Client: Which surface of the bacterial transcriptional regulator MraZ does this minibinder cover?

The target sequence is: MLIGEFRHNLDPKGRITIPSKFRDDLSVFVMTKGLDNCLFLYPKDQWEKIEDKLKELPMTNKAVRSFVRTFFSGAVDCVLDKQGRVLIAENLRDYASLEDKCVIIGLSNRAEVWSEDNWNKYNEEEALSYEELAEKMSELGI

The starting binder is: GDEEKIEKLEELMKERIDEMLKALDKEQEEIEKRGGSGMSRRERKEEKKALAWKYVLEMLDEMEEFEEEMEAIRRRMRRRRRRRRRRRRRR

Modelled complex:
């Protein structure tokens, strides 16, 4: 099951170790560009479900077409090596700003790979958002 | 019956997707209107892209929830058919 937060380094060849907890689910998977300049890692069976669902969305919608184009054109089939590592292509490393320290998180049906800097920035912004929301809800008597 | 429940869930799923697409379109129009408020064309484009991604990913999650509910009903229907066939064989 894809749950948890793990820290691993990108090696000089651009490979990253997948947490041992995730390896049964990510033995064969698809890596693609994600939201917020991270990478999405989908187990192959989950990817196939996503493909089927996307085909049901109306391609007459410009936003749907734009999403589908980016999501599929950046997708790469991946297989772990014997050491549980995967090579991340240079274009995907550039998109997610991956250079050294990475954070891998599990979200049940997918995993995500973030640069440590982007992950920390995201969490700092989200923490402030929660505090701001809670303050506003208190002001409204909620 | 169970077959009618599956059909209603499919209709509800389609309606929900249409609602989300309309909401997305409306929010993207609001972003375009804010161009006169000092937001650059590049910033508006990036915000619209992020919004579209958020909505599409959410639509995929909601579609999965509907599909799981429909499959649970289908499993119940299959169990009922098996029980009916066993009763007929015992005559």
């Amino acid at each position: 099951m894809l749950i948890g937060e793990f820290r691993h380094n990108l090696d000089p060849k651009g490979r990253i170790t997948i947490p041992s907890k995730f390896r049964d689910d990510l033995s064969v998977f698809v890596m693609t560009k994600g939201l917020d300049n991270c990478l999405f890692l989908y187990p192959k069976d989950q990817w196939e479900k996503i493909e089927d669902k996307l085909k049901e969305l109306p391609m007459t919608n410009k936003a749907v077409r734009s999403f589908v184009r980016t999501f599929f054109s950046g997708a790469v089939d991946c297989v772990l090596d014997k050491q549980g590592r995967v090579l991340i292509a240079e274009n995907l490393r550039d998109y997610a700003s991956l250079e050294d320290k990475c954070v891998i998180i599990g979200l049940s049906n997918r995993a995500e790979v973030w640069s440590e800097d982007n992950w920390n920035k995201y969490n700092e912004e989200e923490a402030l958002s929660y505090e701001e929301l809670a303050e506003k809800m208190s002001e409204l008597g909620i | 019956g169970d077959e009618e429940k599956i059909e209603k869930l499919e209709e509800l799923m389609k309606e929900r997707i249409d609602e989300m697409l309309k909401a997305l379109d409306k929010e993207q129009e609001e972003i375009e209107k804010r161009g006169g408020s000092g937001m650059s064309r590049r910033e508006r484009k990036e915000e619209k892209k992020a919004l579209a991604w958020k909505y599409v990913l959410e639509m995929l999650d909601e579609m999965e929830e509907f599909e799981e509910e429909m499959e649970a009903i289908r499993r119940r229907m299959r169990r009922r058919r098996r029980r009916r066939r066993r009763r007929r064989r015992r005559r």

Consultant: It covers a hydrophobic patch formed by target L35, F40, L54, L57, F67 and F71, with charged K53 and E56 alongside. The binder lays helix 2 across it, while helix 1 meets target loop residues P58 and N61. All structures and binding outcomes here are computed predictions, with no measurements behind them.

Client: Do L24I, K54M and L60M together do anything to binding at all?

Consultant: Yes, they are predicted to weaken it greatly. In the starting binder, L60 on helix 2 rests against target K53 and L54, while binder L24 and K54 only graze target A63 and L35, respectively. The variant has no reliable bound position, and no single edit can be blamed.

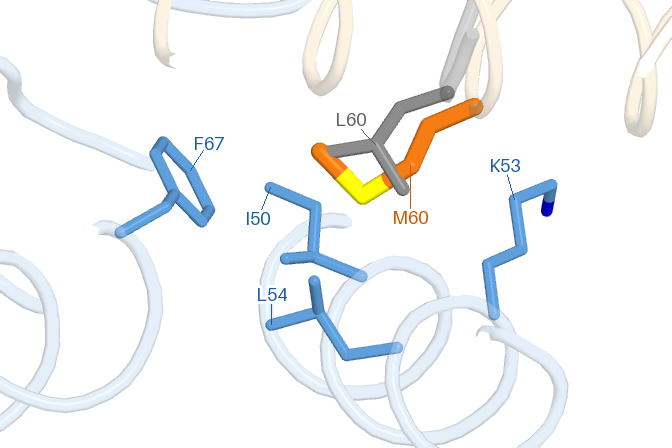
L60M near target I50, K53, L54 and F67, with the old side chain gray, the new one orange and target residues blue. Dashes in these pictures mark polar contacts in a single prediction; the text follows the consensus of the predictions, so the two can differ.

Client: Is L24Q expected to increase affinity for the target?

Consultant: No, a large decrease is expected, with no convincing placement on MraZ. The faint contact between this helix 1 leucine and target A63 doesn't explain that. Possibly a polar glutamine disturbs the binder's own packing.

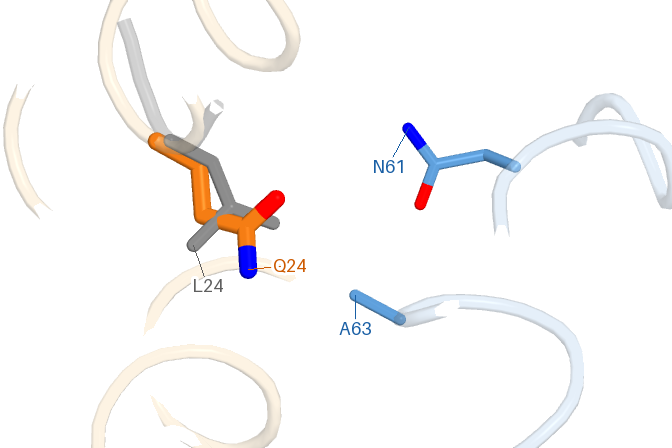
L24Q overlaid on the starting pose, beside target N61 and A63.

Client: Could W53L, M59F and E64Y give the binder a tighter hold?

Consultant: No, the modelled hold is far looser, and the pose becomes uncertain. All three lie in helix 2. Binder W53 originally spreads over target K33, G34, L35, F67, T70 and F71; binder M59 brushes target L57, and binder E64 leans on target K53. Leucine probably cannot cover what tryptophan's double ring does, though the other edits may contribute.

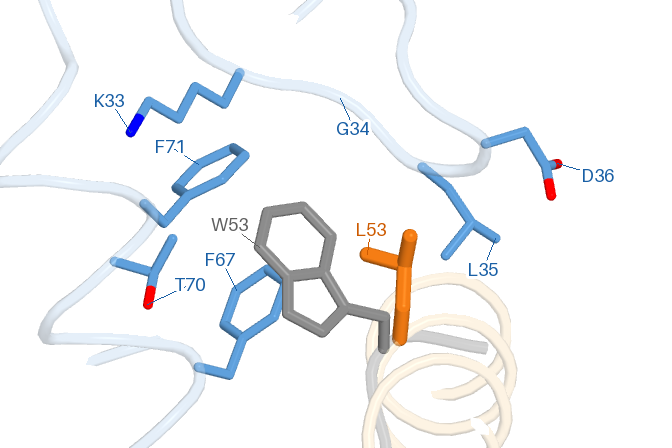
W53L overlaid on the starting pose, near target K33, L35, F67, T70 and F71.

Client: Gain, loss or no change from M63N?

Consultant: A large predicted loss. Binder M63, in helix 2, lies against target K53, E56 and L57, whereas the asparagine variant finds no dependable pose. A short, polar amide seems a poor substitute for a flexible chain that can fit against leucine and the carbon stems of charged residues.

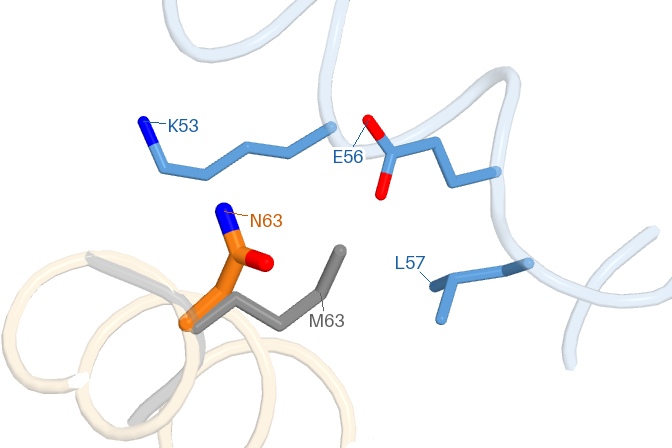
M63N overlaid on the starting pose, with target K53, E56 and L57.

Client: Do M59F, L60F and E64Q affect binding?

Consultant: Yes, predicted binding is much weaker. The original helix 2 residues touch target K53, L54 and, lightly, L57, but the variant cannot be placed with confidence. Two adjacent phenyl rings may crowd this surface, although their effect can't be separated from removing the glutamate's charge.

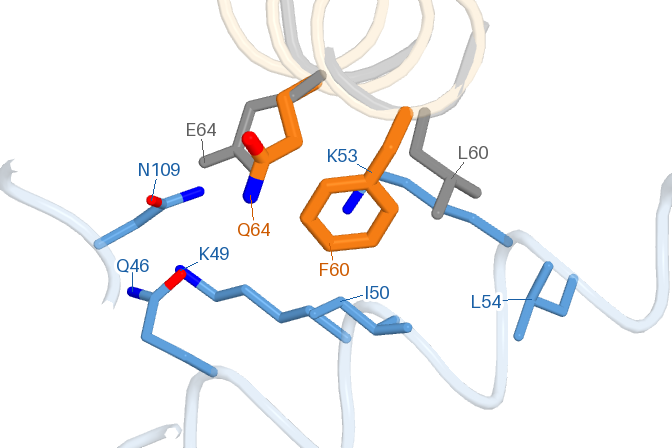
L60F and E64Q overlaid on the starting pose, near target I50, K53, L54 and N109.

Client: Should we expect higher affinity from M63D?

Consultant: No, a steep drop is expected. Methionine's fit against target K53, E56 and L57 again gives way to an unresolved pose. Aspartate could in principle pair with the lysine, but it offers little nonpolar surface and may repel the glutamate.

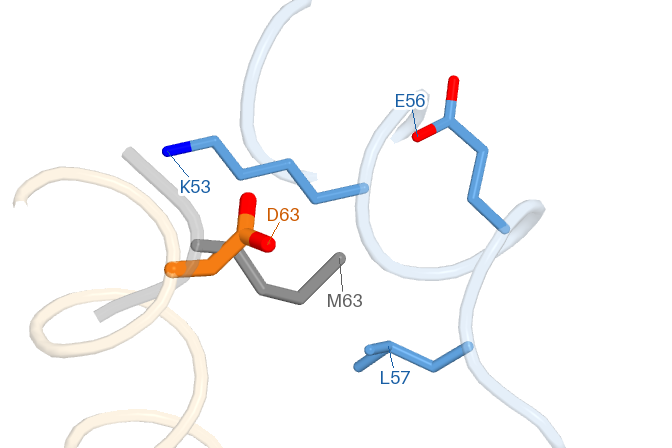
M63D beside target K53, E56 and L57.

Client: Could D25Y tighten the hold?

Consultant: No, a looser hold is predicted. Binder D25 in helix 1 hydrogen-bonds to target N61, while tyrosine makes no lasting contact. The ring apparently gives nothing in return for that bond. The starting design remains the current lead.

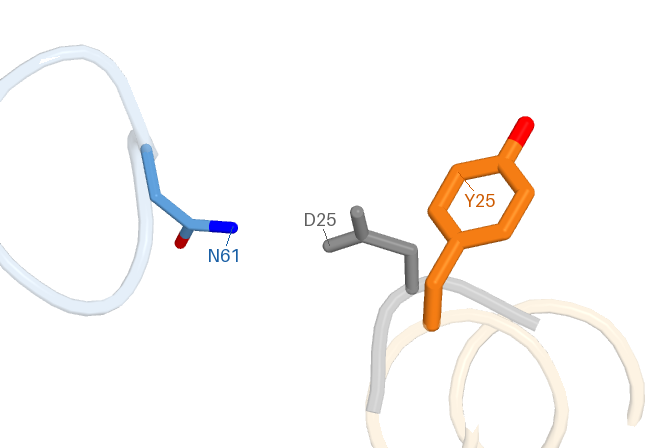
D25Y beside target N61.

Client: Gain, loss or no change from M13K, V56G and E67D?

Consultant: A predicted gain, so this variant becomes the current lead. In helix 1, binder M13 hardly reaches target E56, but lysine forms a salt bridge with it. In helix 2, V56G gives up most of its contact with target F67, and E67D keeps both a salt bridge to target K53 and an awkward closeness to target E56.

Elsewhere, binder L21 gains target V64, binder L57 gains target G34 and F71, and binder W53 loses target G34. The new charge pair may help, and glycine may let the helix settle closer, but neither effect is isolated.

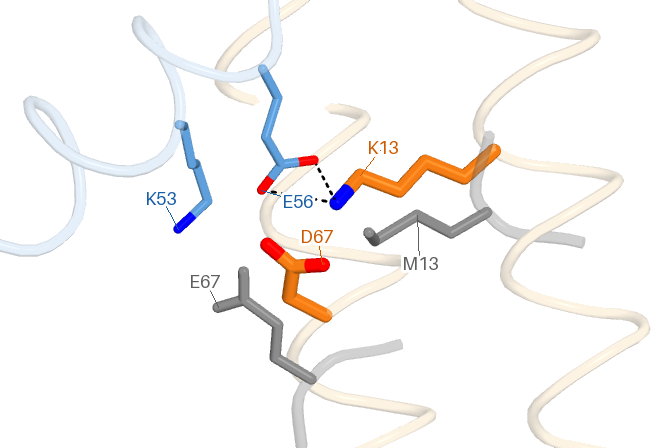
E67D and M13K with target K53 and E56.

Client: Does E69R do anything to binding?

Consultant: Not really, it's predicted to be about neutral. Neither side chain at this helix 2 position steadily touches MraZ, which probably explains why reversing the charge matters little. Binder K49 picks up a contact with target T70, but the edit isn't kept.

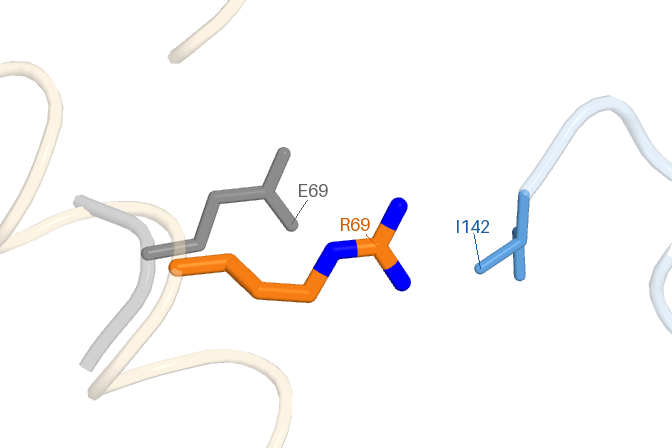
E69R with target I142.

Client: Are L21M, L57A and M59L expected to raise affinity?

Consultant: No, a large decrease is expected. Binder L57 in helix 2 nestles among target G34, L35, F40, F67 and F71, of which alanine reaches only L35. L21M preserves contact with target P58 and V64, and M59L makes firmer contact with target L57. A gap over the hydrophobic patch is the likeliest cause, though the edits come together.

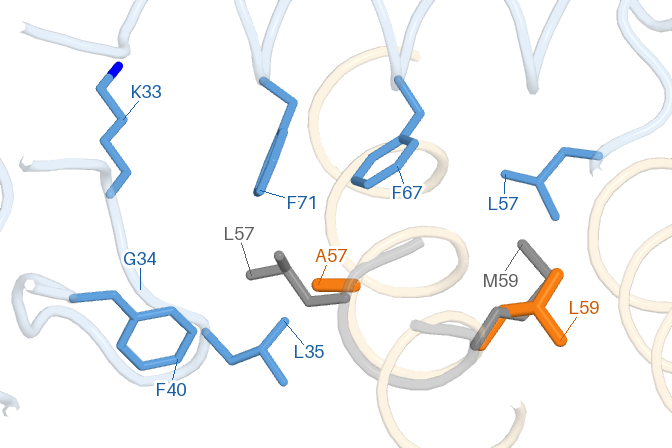
L57A and M59L among target L35, F40, L57, F67 and F71.

Client: Could L21F give a tighter grip?

Consultant: No, the computed grip is looser. This helix 1 leucine sits on target P58 and V64; phenylalanine keeps V64 but trades P58 for A63. Binder W53 gains a hydrogen bond to the backbone of target K33, while binder E10 comes near the like charge of target E56. The rigid ring may shift the helix out of its fit against the loop.

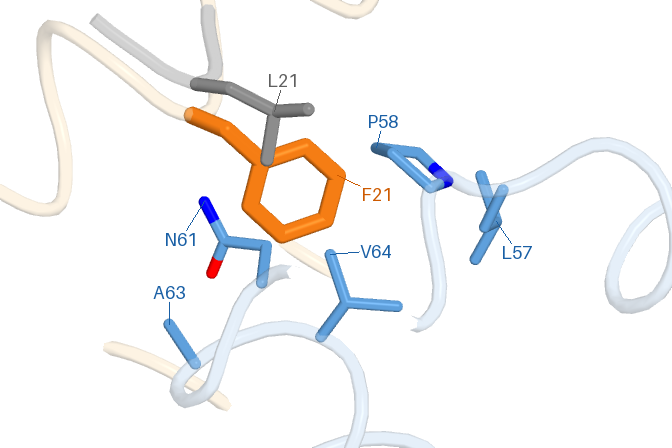
L21F near target P58, N61, A63 and V64.

Client: Gain, loss or no change from L57V, D61Y and E64R?

Consultant: A heavy loss is predicted. Along helix 2, the shorter valine keeps target L35 and F67 but misses G34, F40 and F71. D61Y removes a salt bridge to target R110 and supplies no stable contact. E64R still touches target K53 and N109, but puts positive charge near R110. Binder L60 also loses target I50. Poorer packing and mismatched charge could both contribute.

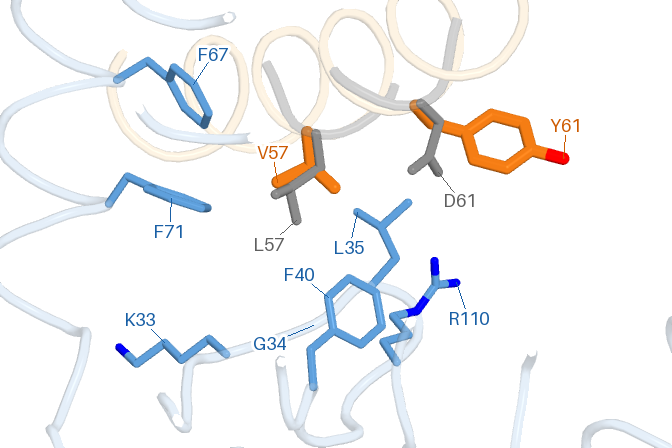
L57V and D61Y with target L35, F40, F67, F71 and R110.

Client: Does M63H change binding at all?

Consultant: Yes, it sharply weakens predicted binding. Where methionine lies along target K53, E56 and L57, histidine leaves no trustworthy pose. Taken with asparagine and aspartate, this suggests that the site favors a flexible, nonpolar side chain.

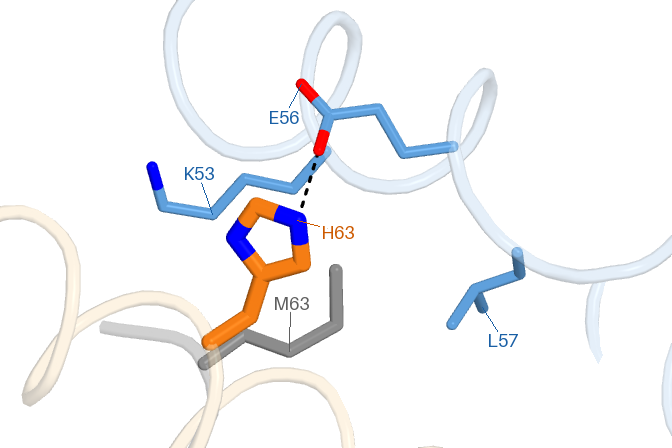
M63H beside target K53, E56 and L57.

Client: Is A52I expected to increase affinity?

Consultant: Yes, an increase is expected. Alanine at this helix 2 position only skims target A63 and F67, whereas isoleucine sits snugly against both. The larger hydrophobic group probably fills spare room. As the only edit, A52I earns the credit and joins the current lead.

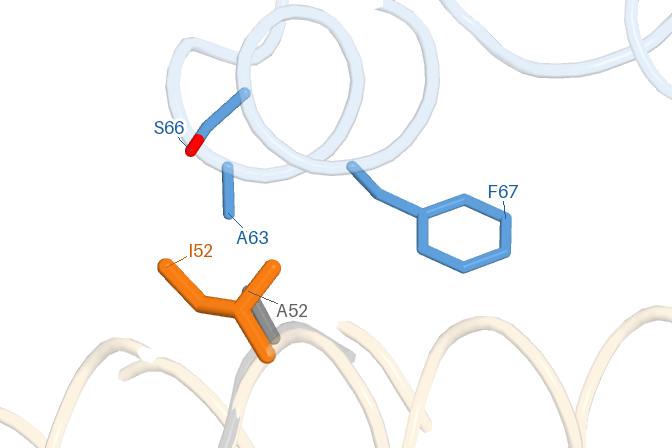
A52I with target A63, S66 and F67.

Client: Could I73Y give the binder a firmer hold?

Consultant: No, the modelled hold stays similar. Farther along helix 2, neither isoleucine nor tyrosine makes persistent contact with MraZ, so the ring seems to have nothing to engage. The current lead is unchanged.

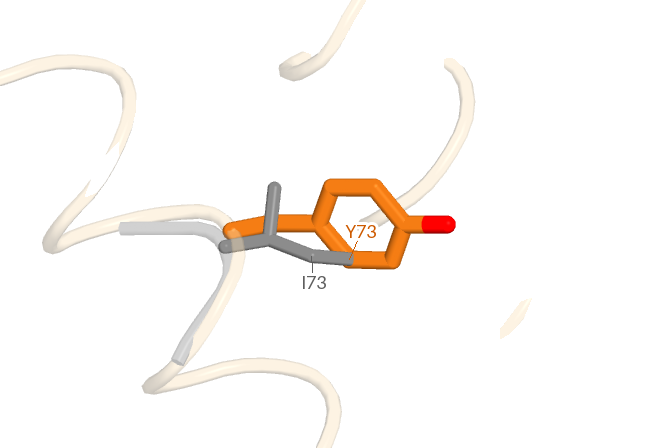
I73Y, with no target residue close enough to be drawn.

Client: Gain, loss or no change from W53F, L60W and D61T?

Consultant: A predicted loss. W53F retains target K33, F67, T70 and F71 with a smaller ring. L60W adds target I50 and a hydrogen bond to Y42, but loses F71. D61T exchanges its salt bridge to target R110 for contact with F40, and binder E64 switches its bridge from target K53 to R110. Binder I17 and E58 also gain target P58 and L35, respectively. These mixed changes identify no culprit, but show that new contacts needn't mean a better fit.

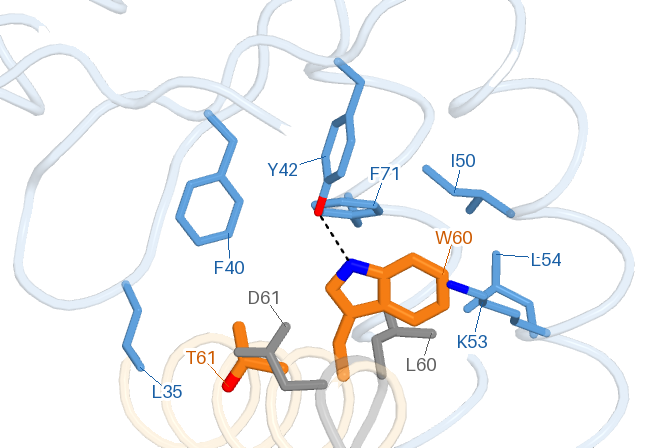
L60W and D61T among target F40, Y42, I50, K53, L54 and F71.

Client: Does L60Y alone do anything to binding?

Consultant: Yes, it is predicted to weaken it severely. In the current lead, binder L60 touches target K53, L54, F67 and F71; tyrosine meets only target I50 and K53. Binder M59 gains target L57, while binder M63 loses target E56. The larger, hydroxyl-tipped ring seems unable to occupy leucine's hydrophobic niche.

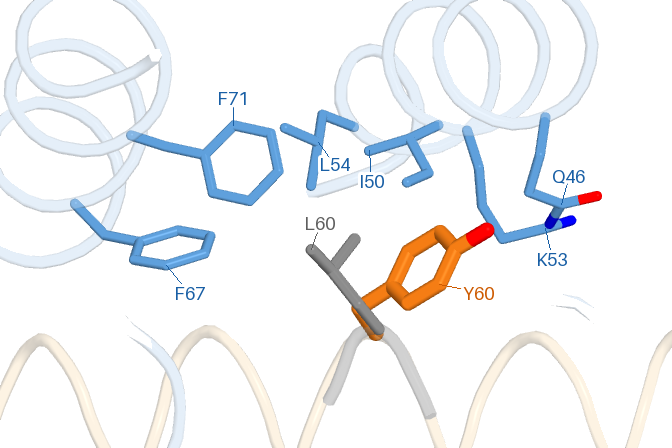
L60Y near target I50, K53, L54, F67 and F71.

Client: Should G56V, L60E and E64W increase affinity?

Consultant: No, a major decrease is expected. Valine restores contact with target F67, but L60E abandons target L54, F67 and F71, touching just I50 and K53. E64W lies against target K49 and K53 without the former salt bridge. Binder L21, I52 and L57 lose target V64, F67 and G34, respectively. Charge at a hydrophobic site is a plausible cause, though all three edits may matter.

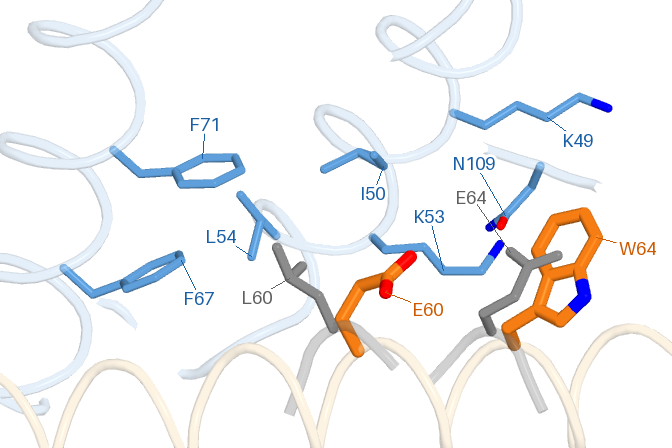
L60E and E64W with target K49, I50, K53, L54, F67 and F71.

Client: Could L24I, Q28K and G56D tighten the hold?

Consultant: No, the predicted hold is far looser, with no credible pose. Beforehand, binder L24 and Q28 in helix 1 lightly touch target A63, and binder G56 just reaches target F67. Aspartate may be costly to bury beside that phenyl ring, but its effect isn't isolated.

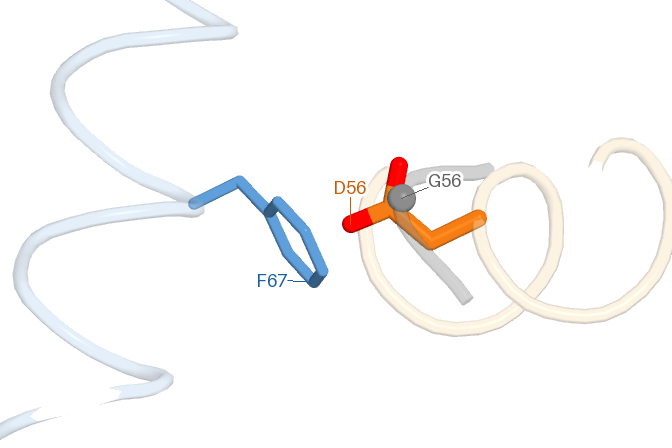
G56D overlaid on the current lead's pose, beside target F67.

Client: Which design comes out best overall?

Consultant: The one carrying M13K, A52I, V56G and E67D. It is predicted to bind far better than the start, with a confidently modelled interface.

Its sequence is: GDEEKIEKLEELKKERIDEMLKALDKEQEEIEKRGGSGMSRRERKEEKKALIWKYGLEMLDEMEEFDEEMEAIRRRMRRRRRRRRRRRRRR

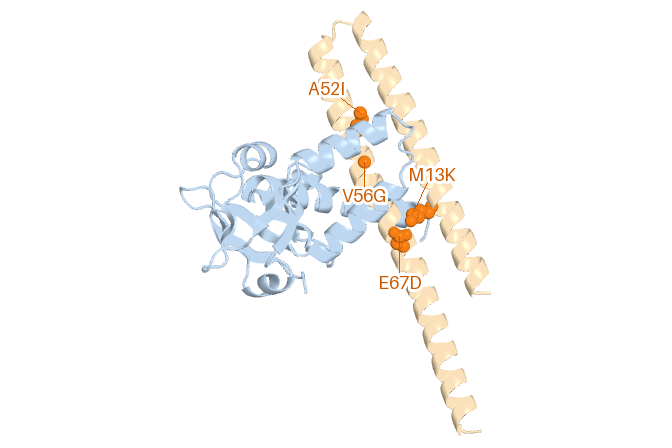
The final complex, with MraZ pale blue, the binder pale orange and the side chains that differ from the start as orange spheres.

Client: So what does this target want from a binder?

Consultant: The predictions favor a closely fitted hydrophobic face on helix 2. Binder I52, W53, L57 and L60 gather around target F67, offering a branched side chain, a broad aromatic ring and two leucines. Flexible binder M63 lies against target K53, E56 and L57, and binder L21 meets target P58 and V64. Around them, the favored design pairs opposite charges: binder K13 with target E56, binder D61 with target R110, and binder E64 and D67 with target K53. The separate value of those pairs, and of binder G56, remains uncertain.

The predictions argue against polar replacements for binder M63 and against L21F, L24Q, D25Y and L60Y. Combined edits also caution against shrinking binder L57 or putting other rings or a negative charge at binder position 60. Added bulk is favored where it appears to fill a gap, as with A52I, while the two edits away from the interface make little predicted difference.